# An antibody Fv against ferrous iron transport protein A

The binder covers a largely hydrophobic face of ferrous iron transport protein A from Clostridia, formed by several strands, their connecting loops and a neighbouring helix. Charged side chains lie around its rim.

Target sequence: MYDLWGVGVGLSARIKTHDNSPENAAMRRRLMDIGFTEGAEIECVLAAPGGGIKAYLVRGSVIALREGDARLIKTGEAYAK

Starting antibody: VH: EVQLVESGGGLVQPKGSLKLSCAASGFTFSNYEMNWVRQAPGKGLEWVARIMNELLDYVTYYADSVKDRFTISRDDSQSMLYLQMNNLKTEDTAMYYCVRGILDYWGQGTSVTVSS VL: DIQMTQSPASLSASVGETVTITCRASGNINNVLAWFQQKQGKSPQLLVYNARRLADGVPSRFSGSGSGTQYSLKINSLQPEDFGSYYCQHQTISSSTFGGGTKLEIK

A model of the two together, with the target as the first chain:
């Protein structure tokens, strides 16, 4: 099982599921409200030079996530469009 | 319908201060990073500042031209964005726009004139 | 920081013509590039994001293209409502940069 953090800049992946841990329920809901939903295709468009943050194209918007939050989003294998 | 309404512009002397506000409606304000962009009369667009949402701990970023003079802030409970502008210079004269996210929705702007 | 060089600065064209506006980045921006239209006295409006995706409601006569450091906005069959200023824009997590703009005028 892959996660969104593992998607390199310029690559895409489809969301399969989210981390189901109870302590992450509020963050999971916020991520889904933003558009990180099952079946969505997400492209990584930027990575911060210092690490720890990547930006993703989701529903026409570019949304930055910290590594820990991006790892909550489970995906298929990354691919080039 | 997404709406962004700026207010607080006006005439101010150099070295003065002014606080701009932007009232947001029609979307979940707390999910979006927010920006201020300005346009001097007859000139192009210049990004001024950005504030991230709670996921990024409300981190702020500034253009070099305004760093240490301007402070961007937000109040998610009121769906408000702010720009505190201190030590104003004539070069800060511009229309100031409140802008959502990847700049997909823009307010109508509020005019700031810095003049003796 | 990435600098954006937009050309031409001004352009005259007739209704029905096809025009192309270009934007060059000082380094690879990986298609993180948008195009905006600003009509006289109005706020800018998003036309294209991620280099080639049209924003909602934008006519298909607009198209974006390019990769790496070179990007273009093409307007086919110009209409009277298309005259105004156009800006390209790139952003990072910590900054945003606009091109210098192109004023598109009626010939």
């Amino acid at each position: 099982m892959y996660d969104l953090w593992g998607v390199g800049v310029g690559l895409s992946a489809r969301i399969k599921t989210h981390d189901n841990s109870p302590e992450n329920a509020a963050m999971r809901r916020r991520l889904m409200d933003i558009g990180f939903t099952e079946g969505a295709e997400i492209e990584c468009v930027l990575a911060a030079p210092g690490g720890g943050i990547k930006a993703y194209l989701v529903r026409g918007s570019v949304i930055a996530l910290r590594e820990g939050d991006a790892r909550l989003i489970k995906t298929g294998e990354a691919y080039a469009k | 319908e997404v709406q962004l309404v700026e207010s607080g512009g006006g005439l101010v002397q150099p070295k003065g201060s002014l606080k701009l506000s932007c009232a947001a409606s029609g979307f979940t304000f707390s999910n979006y990073e927010m920006n201020w962009v300005r346009q001097a009369p007859g000139k192009g667009l210049e990004w001024v500042a950005r504030i991230m949402n709670e996921l990024l701990d409300y981190v702020t970023y500034y253009a070099d031209s305004v760093k240490d003079r301007f402070t961007i802030s937000r109040d998610d409970s009121q769906s408000m964005l702010y720009l505190q502008m201190n030590n104003l210079k004539t070069e800060d004269t511009a229309m100031y726009y409140c802008v959502r996210g990847i700049l997909d929705y823009w307010g109508q702007g509020t005019s700031v004139t810095v003049s003796s | 920081d990435i600098q954006m060089t937009q050309s031409p600065a001004s352009l005259s064209a007739s209704v029905g013509e096809t025009v192309t506006i270009t934007c060059r980045a000082s380094g690879n921006i990986n298609n993180v590039l948008a195009w905006f239209q600003q009509k006289q006295g109005k706020s800018p409006q998003l036309l294209v994001y991620n280099a080639r995706r049209l924003a909602d409601g934008v006519p298909s006569r607009f198209s974006g293209s390019g990769s790496g450091t070179q990007y273009s906005l093409k307007i086919n069959s110009l209409q009277p409502e298309d005259f105004g200023s156009y800006y390209c824009q790139h952003q990072t997590i910590s900054s945003s940069t606009f091109g210098g703009g192109t004023k598109l005028e009626i010939k």

Numbering runs sequentially along each chain shown, rather than following an antibody scheme. All structures and binding outcomes here come from computation, not experiment. Each variant is compared with the parent sequence, the best design up to that point.

## Light-chain Thr92Leu

Thr92, in CDR-L3, only grazes target Leu46. The modelled interface deteriorates with leucine. The variant cannot be placed reliably, so contacts offer no explanation.

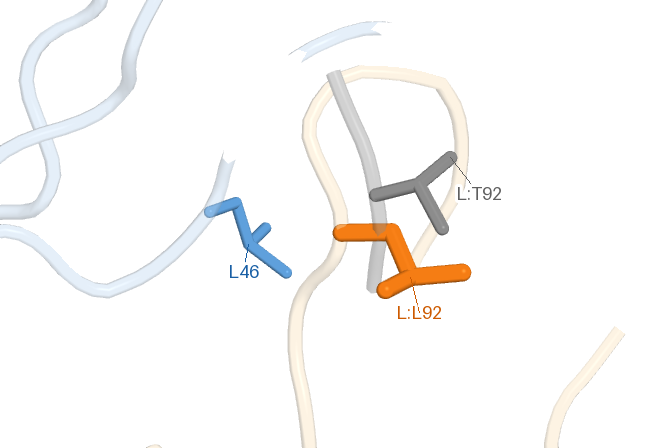
Light-chain Thr92Leu beside target Leu46, with the old side chain gray, the new one orange and target residues blue. In every panel, a dashed line is a polar contact in that particular model; the text counts only contacts that most of the models share.

## Heavy-chain Glu33Lys, Glu54Trp and Asp57Gln

Glu33, in CDR-H1, brushes target Val62, while Glu54 and Asp57 of CDR-H2 form salt bridges with target Arg30 and Arg66. The modelled interface deteriorates sharply, leaving no dependable pose. Removing both acidic partners of the arginines is a plausible cause, though no mutation is isolated.

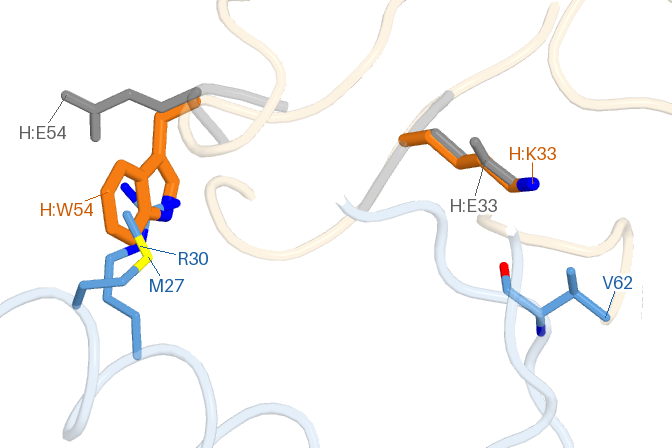
Heavy-chain Glu54Trp and Glu33Lys, overlaid on the parent pose, with target Met27, Arg30 and Val62.

## Heavy-chain Glu54Pro and Ile102Val, light-chain Val32Thr

Glu54 pairs with target Arg30, Ile102 of CDR-H3 rests against target Ser61 and Val62, and Val32 of CDR-L1 meets target Val45. Together, the mutations make the modelled interface deteriorate severely. The pose is uncertain, but losing a charge while reducing hydrophobic surface may be responsible.

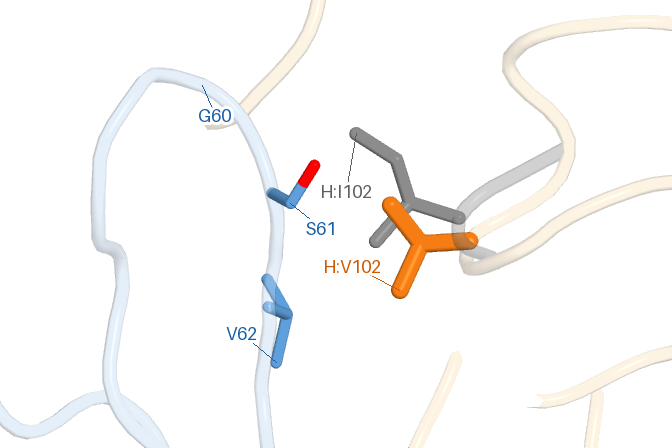
Heavy-chain Ile102Val, overlaid on the parent pose, with target Gly60, Ser61 and Val62.

## Heavy-chain Tyr32Val

Tyr32, in CDR-H1, makes only glancing contact with target Ser61. With valine the modelled interface improves greatly, and this becomes the parent sequence.

Valine itself just skims target Ser61, Val62 and Ile63, but its surroundings shift. Heavy-chain Arg100 gains a hydrogen bond to the target Gly60 backbone, and heavy-chain Ile102 trades target Ser61 for Leu46, while light-chain Val32 and Tyr49 lose some packing. Removing the ring probably lets the antibody seat differently.

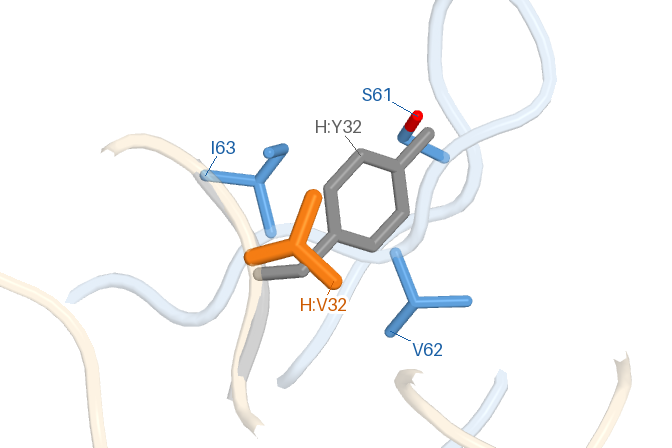
Heavy-chain Tyr32Val near target Ser61, Val62 and Ile63, with the old binder overlaid on the new pose.

## Light-chain Arg53Gly

Arg53, in CDR-L2, forms a salt bridge with target Glu43 and lies against the like-charged target Lys81. The modelled interface deteriorates heavily with glycine. No trustworthy pose emerges; the salt bridge likely outweighs any repulsion, and glycine may also loosen the loop.

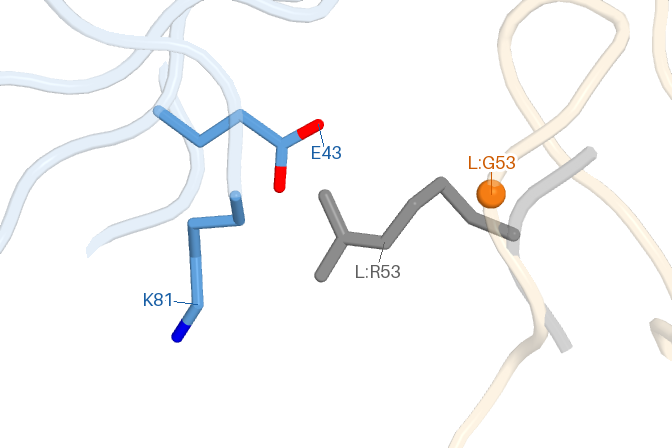
Light-chain Arg53Gly with target Glu43 and Lys81.

## Heavy-chain Glu33Val and Arg100Tyr

Glu33 now hydrogen-bonds to the backbone of target Ala64, and Arg100 of CDR-H3 to that of target Gly60. The modelled interface improves, and both mutations are carried forward.

Val33 makes a backbone-to-backbone hydrogen bond with target Val62. Tyr100 keeps the Gly60 bond and adds packing and a hydrogen bond at target Ser61, while heavy-chain Asn53 takes over the Ala64 bond. Closer pairing with this strand may explain the gain, which belongs to the two mutations jointly.

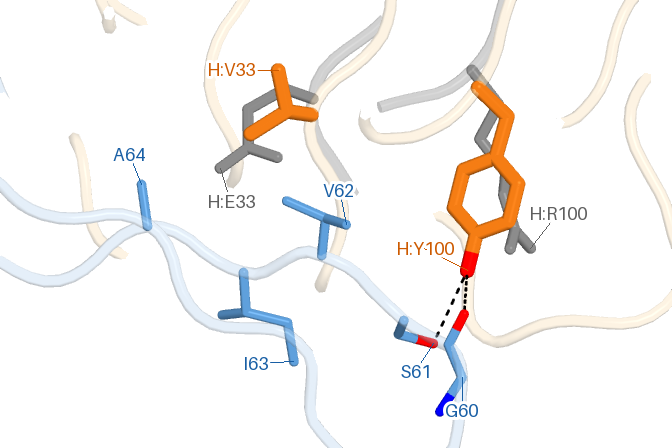
Heavy-chain Arg100Tyr and Glu33Val along target Gly60 to Ala64.

## Heavy-chain Val32Tyr, light-chain Ile93Pro

Val32 leans on target Ser61. Ile93, in CDR-L3, nestles among target Leu46 to Ala48 and Ile53 to Ala55, bonding backbone to backbone with Ala47. The modelled interface deteriorates markedly, and the pose becomes unreliable. Both mutations are suspect: tyrosine restores the unfavorable ring, and proline has no backbone NH to donate.

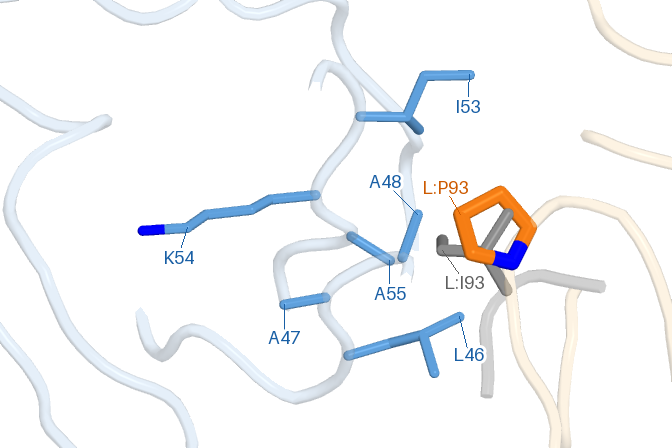
Light-chain Ile93Pro among target Leu46 to Ala48 and Ile53 to Ala55.

## Heavy-chain Asn53Leu and Gly101Asp, light-chain Tyr49Lys

Asn53 of CDR-H2 bonds to the target Ala64 backbone, Gly101 of CDR-H3 grazes target Val62, and framework Tyr49 hydrogen-bonds to target Glu43. Here the modelled interface deteriorates substantially.

Leu53 lies against target Ile63, Asp101 still only grazes Val62, and Lys49 brushes target Leu57 without pairing with Glu43. Both original hydrogen bonds vanish, as does the backbone bond of heavy-chain Val33, which probably accounts for the decline.

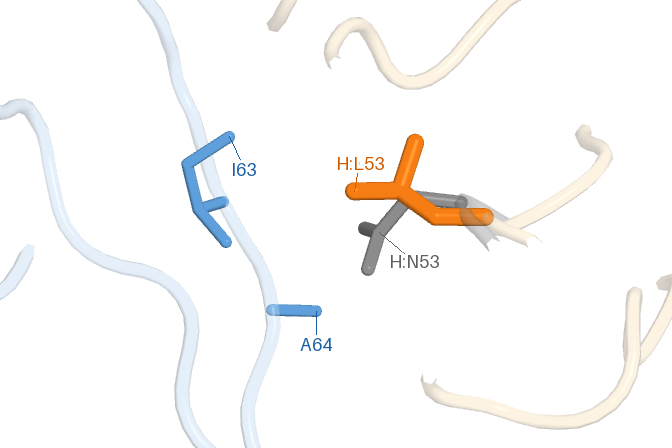
Heavy-chain Asn53Leu beside target Ile63 and Ala64.

## Heavy-chain Leu55Ile, light-chain Ile93Phe and Ser94Phe

Leu55 of CDR-H2 covers Met27, Arg30 and Ile34 on the target helix. Ile93 sits in its hydrophobic patch, and neighbouring Ser94 skims target Pro49. The modelled interface deteriorates by a wide margin.

Ile55 gives up Met27 and Ile34 for target Leu65 and Arg66. Phe94 meets Pro49, but Phe93 loses target Leu46 and the Ala47 backbone bond. Poorer shape matching at either 55 or 93 could explain the result.

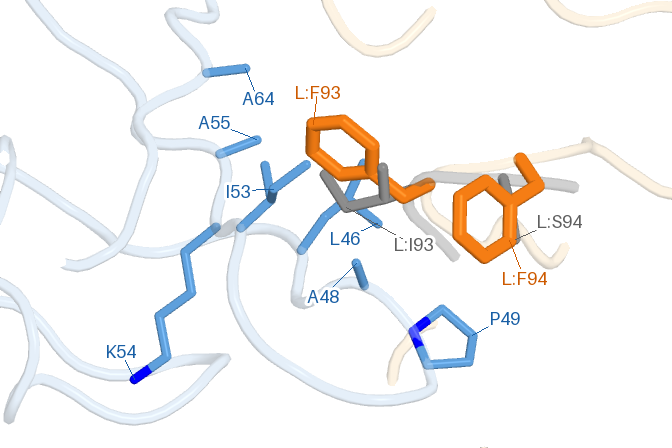
Light-chain Ile93Phe and Ser94Phe near target Leu46, Ala48, Pro49, Ile53 and Ala64.

## Heavy-chain Val33Ser, Leu56Ile and Tyr100Arg

Val33 bonds to the target Val62 backbone, and Tyr100 engages target Gly60 and Ser61. Leu56 of CDR-H2 contacts target Ile53, Ala64, Leu65 and Arg66. The modelled interface improves, so all three mutations enter the parent sequence.

Ile56 keeps leucine's partners and Arg100 retains the Gly60 bond, while Ser33 loses its backbone bond. Heavy-chain Ile102 returns to target Leu46 at the expense of Val45. These contacts do not clearly explain the gain.

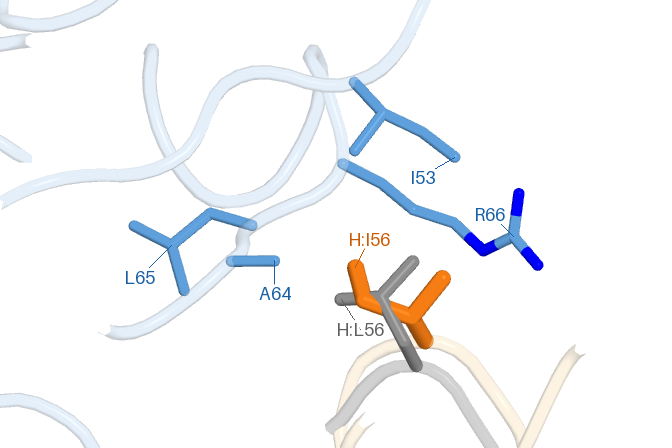
Heavy-chain Leu56Ile with target Ile53, Ala64, Leu65 and Arg66.

## Heavy-chain Asp57Asn, light-chain Ile93Gln

Asp57 pairs with target Arg66, and Ile93 contacts target Leu46 to Ala48 and Ile53. With both replaced by amides, the modelled interface deteriorates steeply.

Asn57 hardly reaches Arg66, and Gln93 keeps only Ala48 and Ile53, losing the Ala47 backbone bond. The missing charge and the polar group in a hydrophobic site may each contribute.

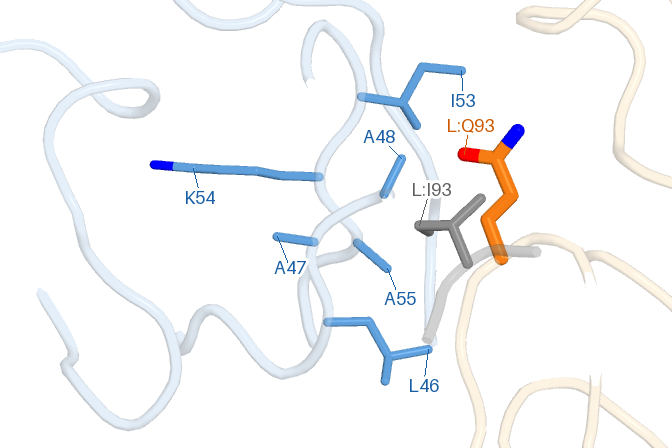
Light-chain Ile93Gln among target Leu46 to Ala48 and Ile53 to Ala55.

## Heavy-chain Glu54Gln, light-chain Gln91Trp

Glu54 holds its salt bridge with target Arg30, and Gln91 of CDR-L3 rests on target Leu46. The modelled interface deteriorates strongly.

Gln54 offers Arg30 a neutral hydrogen bond instead. Trp91 still meets Leu46, but heavy-chain Ile102 no longer does, and hydrogen bonds to target Ala64 and Arg66 disappear. Lost charge, crowding by tryptophan, or both could be responsible.

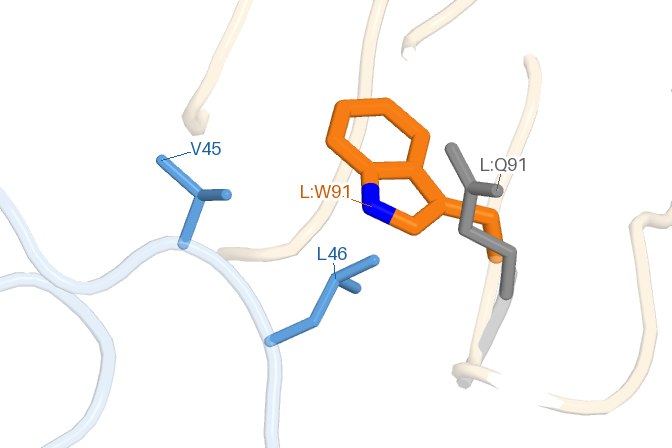
Light-chain Gln91Trp beside target Val45 and Leu46.

## Heavy-chain Val32Phe

Val32 lightly contacts target Ser61, Val62 and Ile63. With phenylalanine, the modelled interface deteriorates.

The ring settles against Ser61, but heavy-chain Asn53 and Arg100 lose their bonds to the target backbone. As with tyrosine, a bulky side chain here seems to disturb neighbouring contacts.

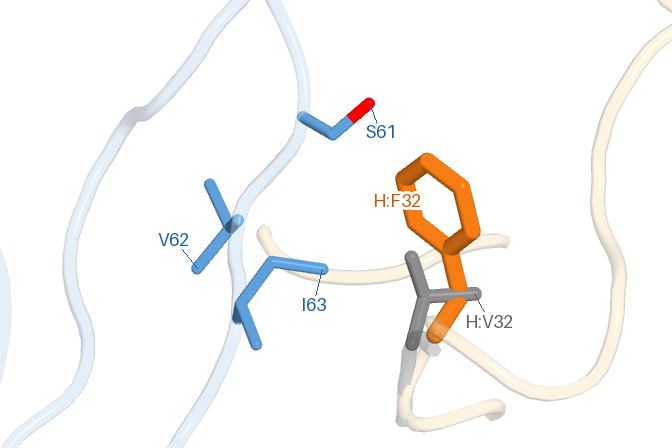
Heavy-chain Val32Phe near target Ser61, Val62 and Ile63.

## Heavy-chain Ile102Pro, light-chain Ile93Val

Ile102 spans target Leu46 and Val62, while Ile93 contacts target Leu46 to Ala48 and Ile53. The modelled interface is essentially unchanged, and the parent sequence stays.

Pro102 keeps only Val62. Val93 preserves isoleucine's partners and the Ala47 backbone bond, suggesting that a branched aliphatic residue suits this site.

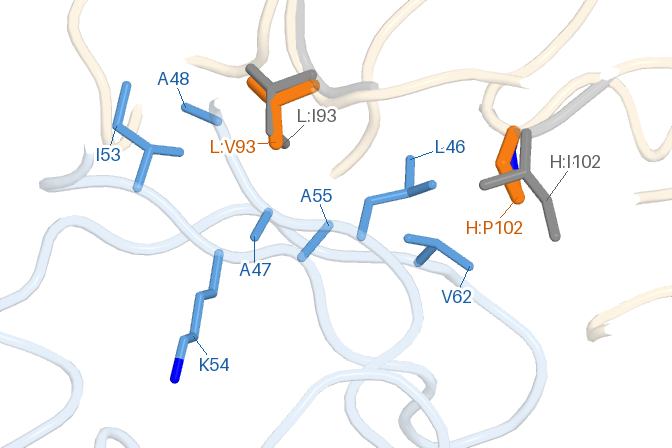
Light-chain Ile93Val and heavy-chain Ile102Pro with target Leu46 to Ala48, Ile53 to Ala55 and Val62.

## Heavy-chain Asp57Glu and Gly101Ser, light-chain Ser94Gln

Asp57 forms the salt bridge with target Arg66, Gly101 has no persistent target contact, and Ser94 brushes target Pro49. The modelled interface improves, and all three mutations are kept.

Glu57 preserves the salt bridge, Ser101 grazes target Val62, and Gln94 lies more fully against Pro49. Added contact with the charge retained may explain the gain, though no single mutation can be credited.

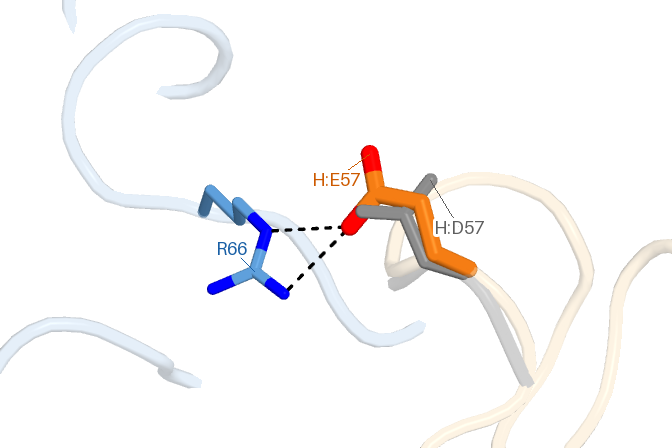
Heavy-chain Asp57Glu with target Arg66.

## The final design

This last variant is the best overall, with a confidently modelled interface and a large predicted improvement over the start. It carries heavy-chain Tyr32Val, Glu33Ser, Leu56Ile, Asp57Glu and Gly101Ser, plus light-chain Ser94Gln.

Final antibody: VH: EVQLVESGGGLVQPKGSLKLSCAASGFTFSNVSMNWVRQAPGKGLEWVARIMNELIEYVTYYADSVKDRFTISRDDSQSMLYLQMNNLKTEDTAMYYCVRSILDYWGQGTSVTVSS VL: DIQMTQSPASLSASVGETVTITCRASGNINNVLAWFQQKQGKSPQLLVYNARRLADGVPSRFSGSGSGTQYSLKINSLQPEDFGSYYCQHQTIQSSTFGGGTKLEIK

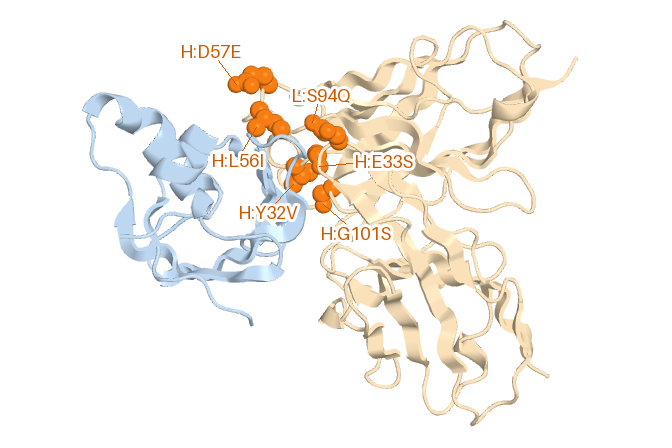
The final complex, with the target pale blue, the binder pale orange and side chains that differ from the start as orange spheres.

## What this target wants from a binder

The predictions favor opposite charges at the rim: glutamate at heavy-chain 54 for target Arg30, either acid at heavy-chain 57 for Arg66, and arginine at light-chain 53 for Glu43. Every variant removing one of these charges fares much worse, although only the arginine is tested alone.

Between them, the models favor aliphatic side chains: heavy-chain Leu55 on the target helix, isoleucine or leucine at heavy-chain 56 by target Ile53 and Ala64, and isoleucine or valine at light-chain 93 by target Leu46 to Ala48. Heavy-chain Ile102 spans target Leu46 and Val62, though proline appears tolerable. Hydrogen bonds from heavy-chain Asn53, heavy-chain Arg100 and light-chain Ile93 to the target backbone complete the predicted interface.

The clearest single preference is valine over an aromatic ring at heavy-chain 32. The predictions also argue against leucine at light-chain 92 and, on evidence from combined mutations only, against tryptophan at light-chain 91 and proline, phenylalanine or glutamine at light-chain 93.